Notebook: an antibody Fv against bacterial ribosomal protein S9

The target is 30S ribosomal protein S9 from Bacteria, a component of the small ribosomal subunit. The binder is an antibody Fv made of two chains, VH and VL. Every structure here is a prediction, and every change in binding comes from a model's scoring of those predicted interfaces, not from a measurement.

Target S9 sequence: MEKESKPKIKEKFFHGLGRRKRATARVWLFDKKTETNPFTVNEMPIEAYFLGERAKEAYLEPFFTVGISHPLARFTATMKVTGGGKEAQIEAATLAFARSLVDFNETFRPLLSTKGLLRRDPREVERKKPYLRKARKAPQYSKR

Starting design, VH and VL: VH: QVQLQQSGPELVRPGASVKMSCKASGYTFTYSEIHWVKQRPGQALEWIGMINPRNGQTTLNQKFRGKATLNVDKSSNTAYMQLSSLTSEDSAVYYCARHLFGPDYWGQGTTLTVSS VL: DIQMTQSPASLSASVGETVTITCRASENVGRLLTWYQQKQGKSPQLLVYNANILKEGVPSRFSGSGSGTQFSLKINSLQPEDFGGYFCQHTDEAPWTFGGGTKLEVK

Here is the predicted structure of the unmutated complex.
Amino acid sequence: MEKESKPKIKEKFFHGLGRRKRATARVWLFDKKTETNPFTVNEMPIEAYFLGERAKEAYLEPFFTVGISHPLARFTATMKVTGGGKEAQIEAATLAFARSLVDFNETFRPLLSTKGLLRRDPREVERKKPYLRKARKAPQYSKR
Amino acid sequence: QVQLQQSGPELVRPGASVKMSCKASGYTFTYSEIHWVKQRPGQALEWIGMINPRNGQTTLNQKFRGKATLNVDKSSNTAYMQLSSLTSEDSAVYYCARHLFGPDYWGQGTTLTVSS
Amino acid sequence: DIQMTQSPASLSASVGETVTITCRASENVGRLLTWYQQKQGKSPQLLVYNANILKEGVPSRFSGSGSGTQFSLKINSLQPEDFGGYFCQHTDEAPWTFGGGTKLEVK
Repeated sequence: MEKESKPKIKEKFFHGLGRRKRATARVWLFDKKTETNPFTVNEMPIEAYFLGERAKEAYLEPFFTVGISHPLARFTATMKVTGGGKEAQIEAATLAFARSLVDFNETFRPLLSTKGLLRRDPREVERKKPYLRKARKAPQYSKR
Repeated sequence: QVQLQQSGPELVRPGASVKMSCKASGYTFTYSEIHWVKQRPGQALEWIGMINPRNGQTTLNQKFRGKATLNVDKSSNTAYMQLSSLTSEDSAVYYCARHLFGPDYWGQGTTLTVSS
Repeated sequence: DIQMTQSPASLSASVGETVTITCRASENVGRLLTWYQQKQGKSPQLLVYNANILKEGVPSRFSGSGSGTQFSLKINSLQPEDFGGYFCQHTDEAPWTFGGGTKLEVK
């Protein structure tokens, strides 16, 4: 009659950080179902934050690349984005998702790397000058 | 615009095989799945299976193992389903659908009539 | 396999009424439930995915709700174009089964 849900995974997350131009995206990916919207960006559903078919293809590409065609059926994700315009944010988000998938399963790294989905924006490295360092920018999230 | 164009109606004899197609346009074919669904007249939809066009991986409903075979041709953005050992129970409309956040675009359907 | 039980199988209503269709999953599917409309002789059209997210272009008089094993589709203030078939589907574990459907008829 009534069935219990499948055994739950521990409250564990997989983290990804992506940067593109001035945009930064941080994702916390959970291998679980949720009672709320499965993918959120800045507390909005991802499809309401990043509009359009092209955006969907972009930020879901890491999942399709590793053979996860239904990420909303498998994962819950919370993302925070700051800075840049929406197009830069989409690219940052794509990289953040790709890195969180590597954190989830290291065997995905060759697949994602071959597609160029783990490339870091080289301009982000040049912009981080020592005398402009922000003192209060310490990471507070778990190392995962 | 996203479109799925299915092949035309088929009239076949029992015991034969048929191969129907679903041509995709308006999006990147390898960035979604193609699902196949059966609907007999006046009946509910049945999920046949799905194929990932990027790598050709399939998942079939066990009910359709040995009946349905799913393939893709990436160069033509076309998905195919072959049905074998046809019986009158296979007479139905068959849909393909693209799945991204859900099956958000459907083909127009291919009507299969199996008759002696 | 996760089975979807949809009710009612048939429903008569007048323009302007509010109706509710339900689906029950045999196992917890979280929010992975999709609603479709199917007019006679046409392919299905997506209305709602992830239980409560309306597809772009679907009128706001449609709303989905529920999680786990119990789900509802509500249509406020029925319009003439709303009569037809309605199906739910879970998108959790394969096979991705459909509910038996609801035929919404005028009067």

Residue numbers simply count along each chain, so they may differ from standard antibody numbering.

In the starting design, VH is modelled against a helical stretch of the target. VH Phe101 and Leu100, both in CDR-H3, lie against target Lys56, Leu60 and either Tyr59 and Leu72 (Phe101) or Phe64 (Leu100). Beside them, VH Arg98 forms a salt bridge with target Glu53. In CDR-H1, VH Tyr31 rests on target Glu57, Glu61 and Phe64, and VH Glu33 hydrogen-bonds to target Ser69 and His70. VL covers a neighboring loop: VL Asp92 pairs with target Lys33, VL Arg31 meets target Glu35 and Thr36, and VL Tyr49 hydrogen-bonds to target Glu47. This design is the first baseline. Each round edits the current baseline, and an edit is carried forward only if the result ranks better.

Round 1. The edit is Y31W, in CDR-H1 of VH. It strongly underperforms the baseline in silico, and the baseline stands. VH Tyr31 packs against target Glu57, Glu61 and Phe64 and hydrogen-bonds to Glu61. With Trp, the model finds no placement it trusts, so the new contacts are unknown. One likely reason is size: Trp is bulkier than Tyr and may not fit the same space.

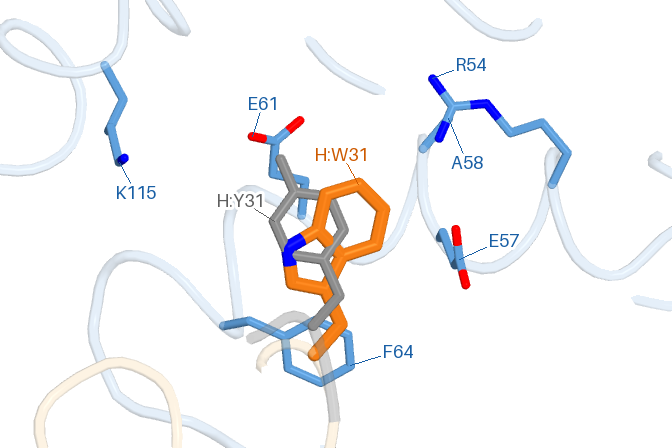
Close-up of VH Y31W, with the old side chain in gray, the new one in orange and target residues in blue, including Glu57, Glu61 and Phe64. These views use one predicted model apiece and draw its polar contacts as dashes; the description keeps to bonds found in a majority of the models.

Round 2. The edit is N52D, in CDR-H2 of VH. By the model, the variant is far less likely to bind, so the baseline is unchanged. VH Asn52 makes only slight contact with target Phe64, Gly67 and Ser69, and the Asp version has no reliable pose. The swap puts a negative charge beside three uncharged target residues, which may be what costs it, though such a light contact does not account for so large a drop.

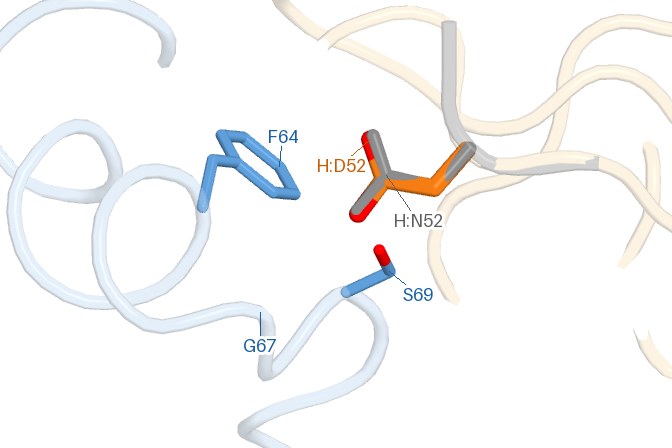
Close-up of VH N52D, the variant laid onto the earlier design's pose, with target Phe64, Gly67 and Ser69.

Round 3. Two edits in CDR-H3 of VH come together: R98H and L100N. The pair ranks worse than the baseline and is dropped. In the baseline, VH Arg98 holds a salt bridge with target Glu53, while VH Leu100 packs on target Lys56, Leu60 and Phe64. Neither replacement is placed with confidence. A plausible reading is that a full positive charge and a greasy side chain are both given up, but the round cannot say which loss matters more.

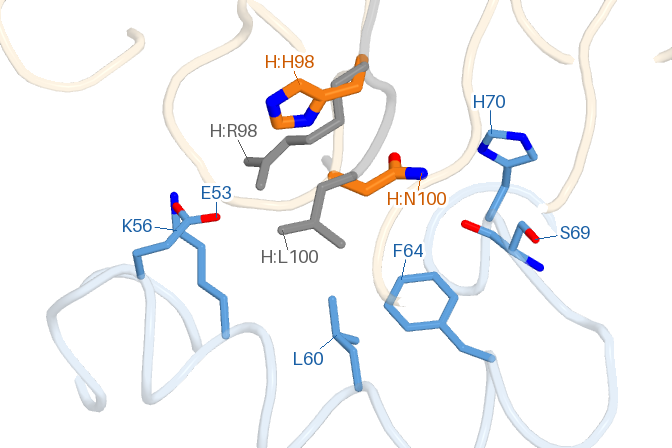
Close-up of VH R98H and L100N, the variant laid onto the earlier design's pose, with target Glu53, Lys56, Leu60 and Phe64 among the residues drawn.

Round 4. Two VL edits are made: R31A in CDR-L1 and A94Y in CDR-L3. Together they are predicted to boost binding, and the design becomes the new baseline. VL Arg31 had packed on target Glu35 and Thr36 and bonded to the backbone of Thr36; Ala31 keeps only the packing on Thr36. VL Ala94 had no steady contact, whereas Tyr94 packs on target His70 and hydrogen-bonds to it. The new aromatic contact may outweigh what Arg31 gives up, though the two edits are never tested apart.

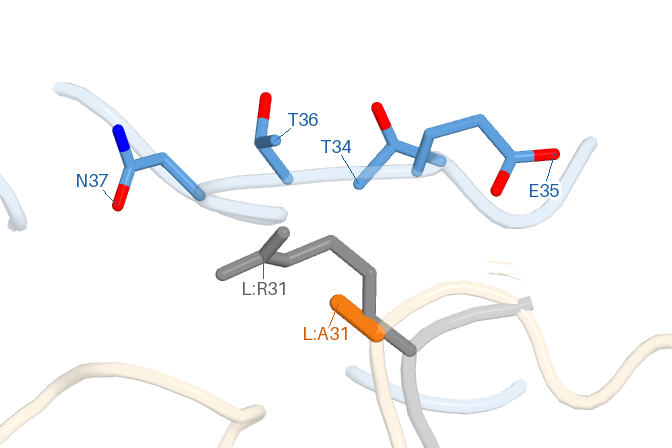
Close-up of VL R31A, with target Thr34, Glu35, Thr36 and Asn37.

Round 5. The edit is Y31F, back in CDR-H1 of VH. It ranks about level with the baseline, so it is not carried forward. Phe31 loses the hydrogen bond that Tyr31 makes to target Glu61, but still packs on Glu57 and Glu61 and now reaches Phe64 as well. The hydroxyl group seems to be worth little here, perhaps because the added nonpolar contact makes up for it.

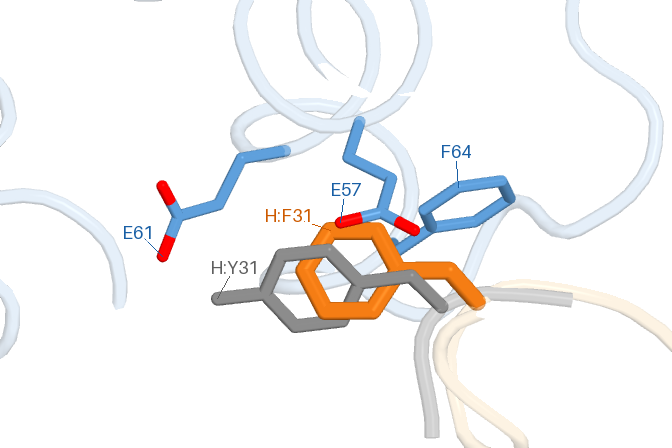
Close-up of VH Y31F, with target Glu57, Glu61 and Phe64.

Round 6. The edit is Y31N, at the same VH position. The variant is expected to be a stronger binder than the baseline and replaces it. On paper this is surprising: Asn31 touches only target Phe64, losing Tyr31's packing on Glu57 and Glu61 and its bond to Glu61. Over in VL, Asn50 gains a hydrogen bond to target Glu47 as Tyr49 loses its own, and the backbone bond from Asn28 to target Lys33 disappears. These contacts do not explain the gain.

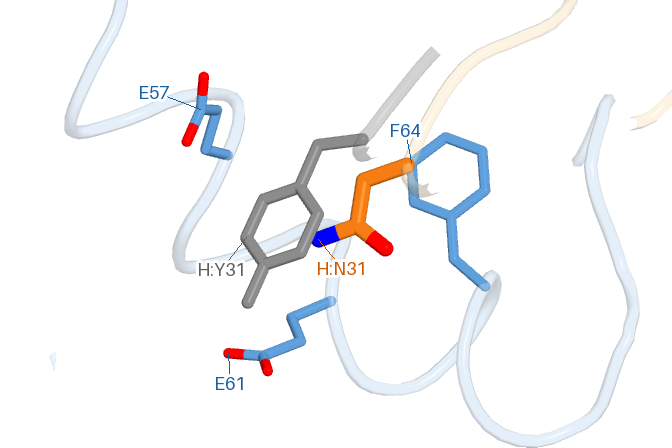
Close-up of VH Y31N, with target Glu57, Glu61 and Phe64.

Round 7. The edit is I53V, in CDR-L2 of VL. It is predicted to diminish binding, and the baseline holds. VL Ile53 packs on target Pro45 and Glu47; Val53 only grazes Asn37 and Glu47. Val is one carbon smaller, so lost nonpolar contact is a reasonable suspect. Some contacts do appear elsewhere, among them a hydrogen bond from VL Tyr94 to target His70, but they do not rescue the ranking.

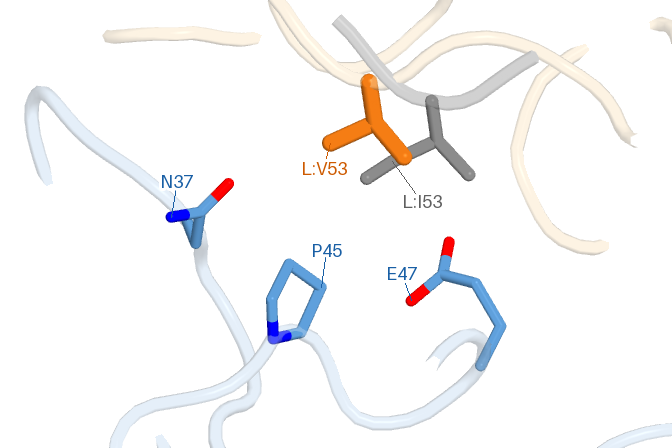
Close-up of VL I53V, with target Asn37, Pro45 and Glu47.

Round 8. Two edits are paired: L100I in CDR-H3 of VH, and I53V again in VL. The result underperforms the baseline in silico and is set aside. VH Leu100 packs on target Lys56, Leu60 and Phe64, but Ile100 keeps only Lys56. VL Val53 again makes just a faint contact, this time with Asn37. I53V already ranks worse alone on this baseline, so any separate cost of L100I stays open, although its lost nonpolar contacts give no reason to favor it.

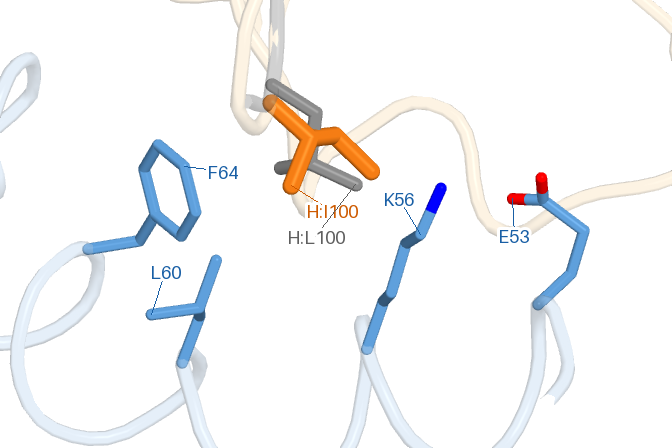
Close-up of VH L100I, with target Glu53, Lys56, Leu60 and Phe64.

Round 9. Four edits arrive at once: N31F and P103L in VH, V29I and I53V in VL. The combination outperforms the baseline in silico and takes its place. VH Phe31 packs on target Glu57 and Phe64, where Asn31 had only Phe64. VH Leu103 has no steady target contact, just like Pro103, and VL Ile29 merely brushes Lys33. VL Val53 now packs on target Asn37 and Pro45. Because I53V alone ranks worse on this same baseline, the gain must depend on the other edits or on the combination; the wider contact of Phe31 is one possible source.

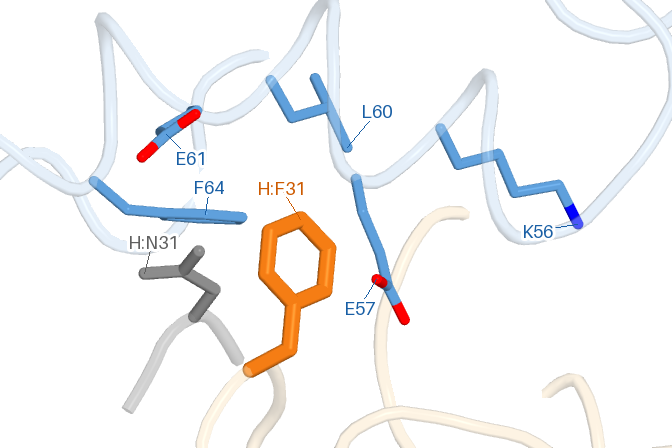
Close-up of VH N31F, with target Lys56, Glu57, Leu60, Glu61 and Phe64.

Round 10. The edits are S32A in CDR-H1 of VH and T91S in CDR-L3 of VL. By the model, the pair is more likely to bind than the baseline, and it is carried forward. Neither position offers an obvious reason. VH residue 32 has no steady target contact before or after, and VL Thr91 only skims target Ala73, a touch that Ser91 lacks. The contacts leave this gain unexplained, and the two edits are not separated.

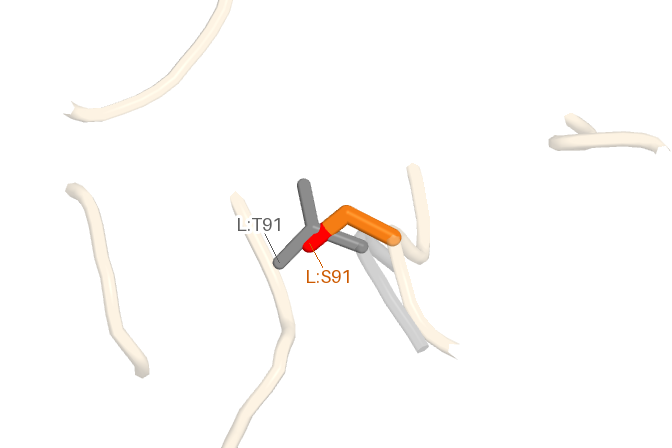
Close-up of VL T91S, where no target residue is close enough to be drawn.

Round 11. The edits are E33L in CDR-H1 of VH and Y49R in the VL framework. The pair ranks far worse, leaving the baseline in place. VH Glu33 packs on target His70 and hydrogen-bonds to it; VL Tyr49 bonds to target Glu47 and packs on Leu72. Neither new side chain has a dependable pose. Leu cannot replace the hydrogen bond of Glu33, which may contribute, but the share of each edit is unknown.

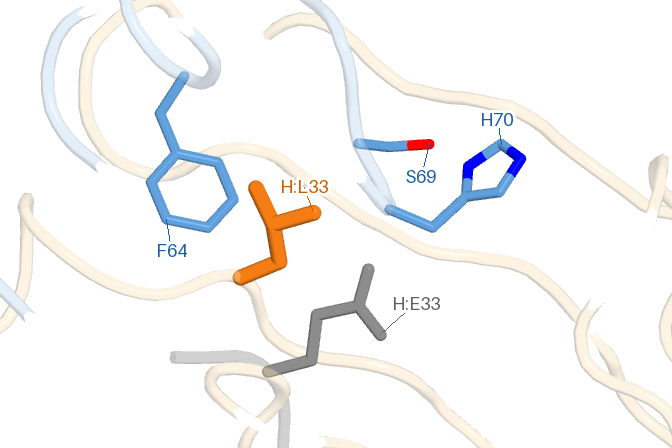
Close-up of VH E33L, with target Phe64, Ser69 and His70.

Round 12. The edit is F101R, in CDR-H3 of VH. The variant is expected to be a much weaker binder, and the baseline remains. VH Phe101 packs on target Glu47, Lys56, Tyr59, Leu60 and Leu72, while Arg101 gets no trustworthy placement. The probable problem is a charged side chain in a largely nonpolar spot.

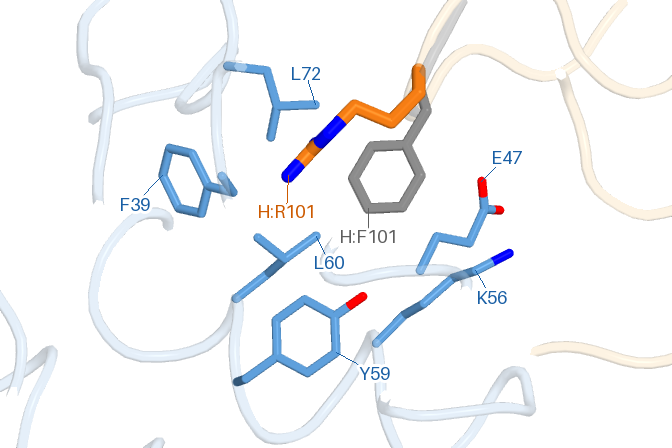
Close-up of VH F101R, the variant laid onto the earlier design's pose, with target Glu47, Lys56, Tyr59, Leu60 and Leu72 among the residues drawn.

Round 13. Four edits are combined: Y27N, F31R and F101L in VH, and D92F in VL. Together they are predicted to diminish binding severely, and none is kept. VH Tyr27 has only a light touch on target Glu53 and Glu57, but the other three positions do more: Phe31 packs on Glu57, Glu61 and Phe64, Phe101 fills the patch described in the previous round, and VL Asp92 holds a salt bridge with target Lys33. No replacement is placed confidently. Phe92 cannot keep that salt bridge, a likely part of the loss, but the blame cannot be divided.

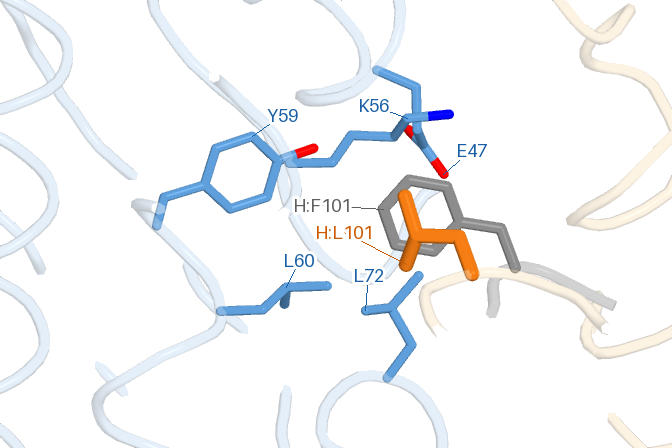
Close-up of VH F101L, with target Glu47, Lys56, Tyr59, Leu60 and Leu72.

Round 14. Two edits in CDR-H3 of VH are paired: F101M and Y105S. The design ranks far worse than the baseline and is rejected. Met101 is placed, and still packs on target Glu47, Lys56, Tyr59 and Leu72, losing only Leu60. VH Tyr105 barely meets target Glu53, and Ser105 does not reach it. In VL, Lys55 loses its salt bridge with target Glu47. Met is nonpolar but has no aromatic ring, which may matter here, though Y105S could also contribute.

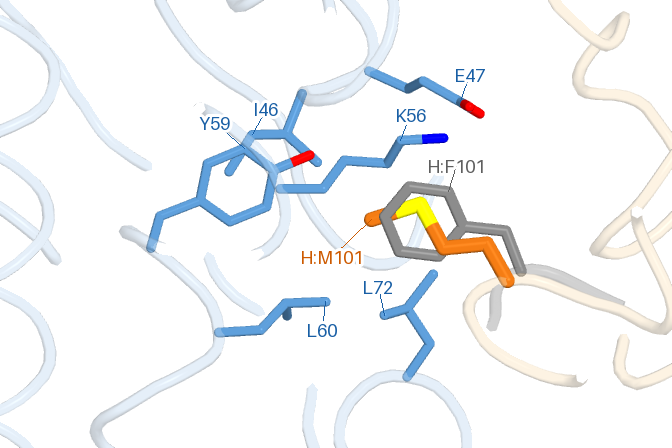
Close-up of VH F101M, with target Ile46, Glu47, Lys56, Tyr59, Leu60 and Leu72.

The best design is the baseline set in round 10, which ranks far better than the start. It carries Y31F, S32A and P103L in VH, and V29I, R31A, I53V, T91S and A94Y in VL.

Final design, VH and VL: VH: QVQLQQSGPELVRPGASVKMSCKASGYTFTFAEIHWVKQRPGQALEWIGMINPRNGQTTLNQKFRGKATLNVDKSSNTAYMQLSSLTSEDSAVYYCARHLFGLDYWGQGTTLTVSS VL: DIQMTQSPASLSASVGETVTITCRASENIGALLTWYQQKQGKSPQLLVYNANVLKEGVPSRFSGSGSGTQFSLKINSLQPEDFGGYFCQHSDEYPWTFGGGTKLEVK

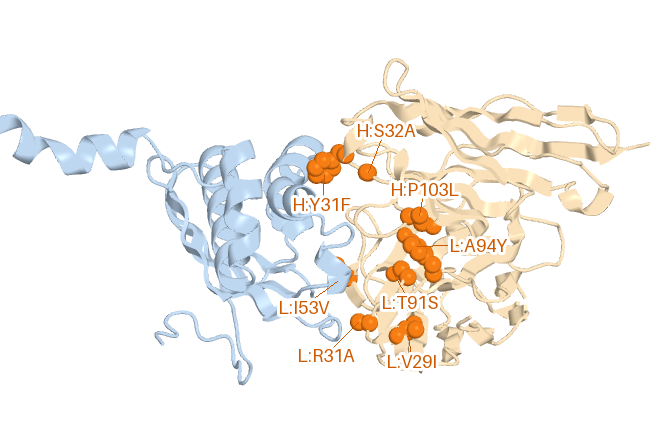
The whole final complex, with the target in pale blue, the binder in pale orange and the side chains that differ from the start as orange spheres.

What this target wants from a binder, as far as the predictions go, is a nonpolar, aromatic center with charges matched around it. They favor Phe at VH 101, against target Tyr59, Leu60 and Leu72. Arg there ranks far worse alone, and Leu and Met appear only in combinations that also fall far behind. Leu at VH 100 looks like the safe choice beside target Leu60 and Phe64; Asn and Ile were each tried only alongside another edit, and both pairs rank worse.

VH 31 is more forgiving. Tyr and Phe rank about level, Asn ranks better than Tyr in one background, and Phe returns in a successful combination. Trp is the clear one to avoid, while Arg is seen only in a failed group of four.

Around this center, the predictions favor keeping the charge pairs: VH Arg98 with target Glu53, VL Asp92 with target Lys33, and VL Lys55 with target Glu47. They also favor keeping VH Glu33, which bonds to target His70, and VL Tyr49, which bonds to target Glu47. The evidence for these is softer, since none was changed alone. VH Asn52 is best left neutral, as Asp there ranks far worse by itself.

At VL 53, Val ranks worse alone but sits in the best design, so its value depends on its neighbors. VL Tyr94 arrived with a gain, yet its contact with target His70 is not among those of the final interface, so its role is uncertain. The gains that came with VH S32A and VL T91S are a reminder that contacts alone do not explain every ranking.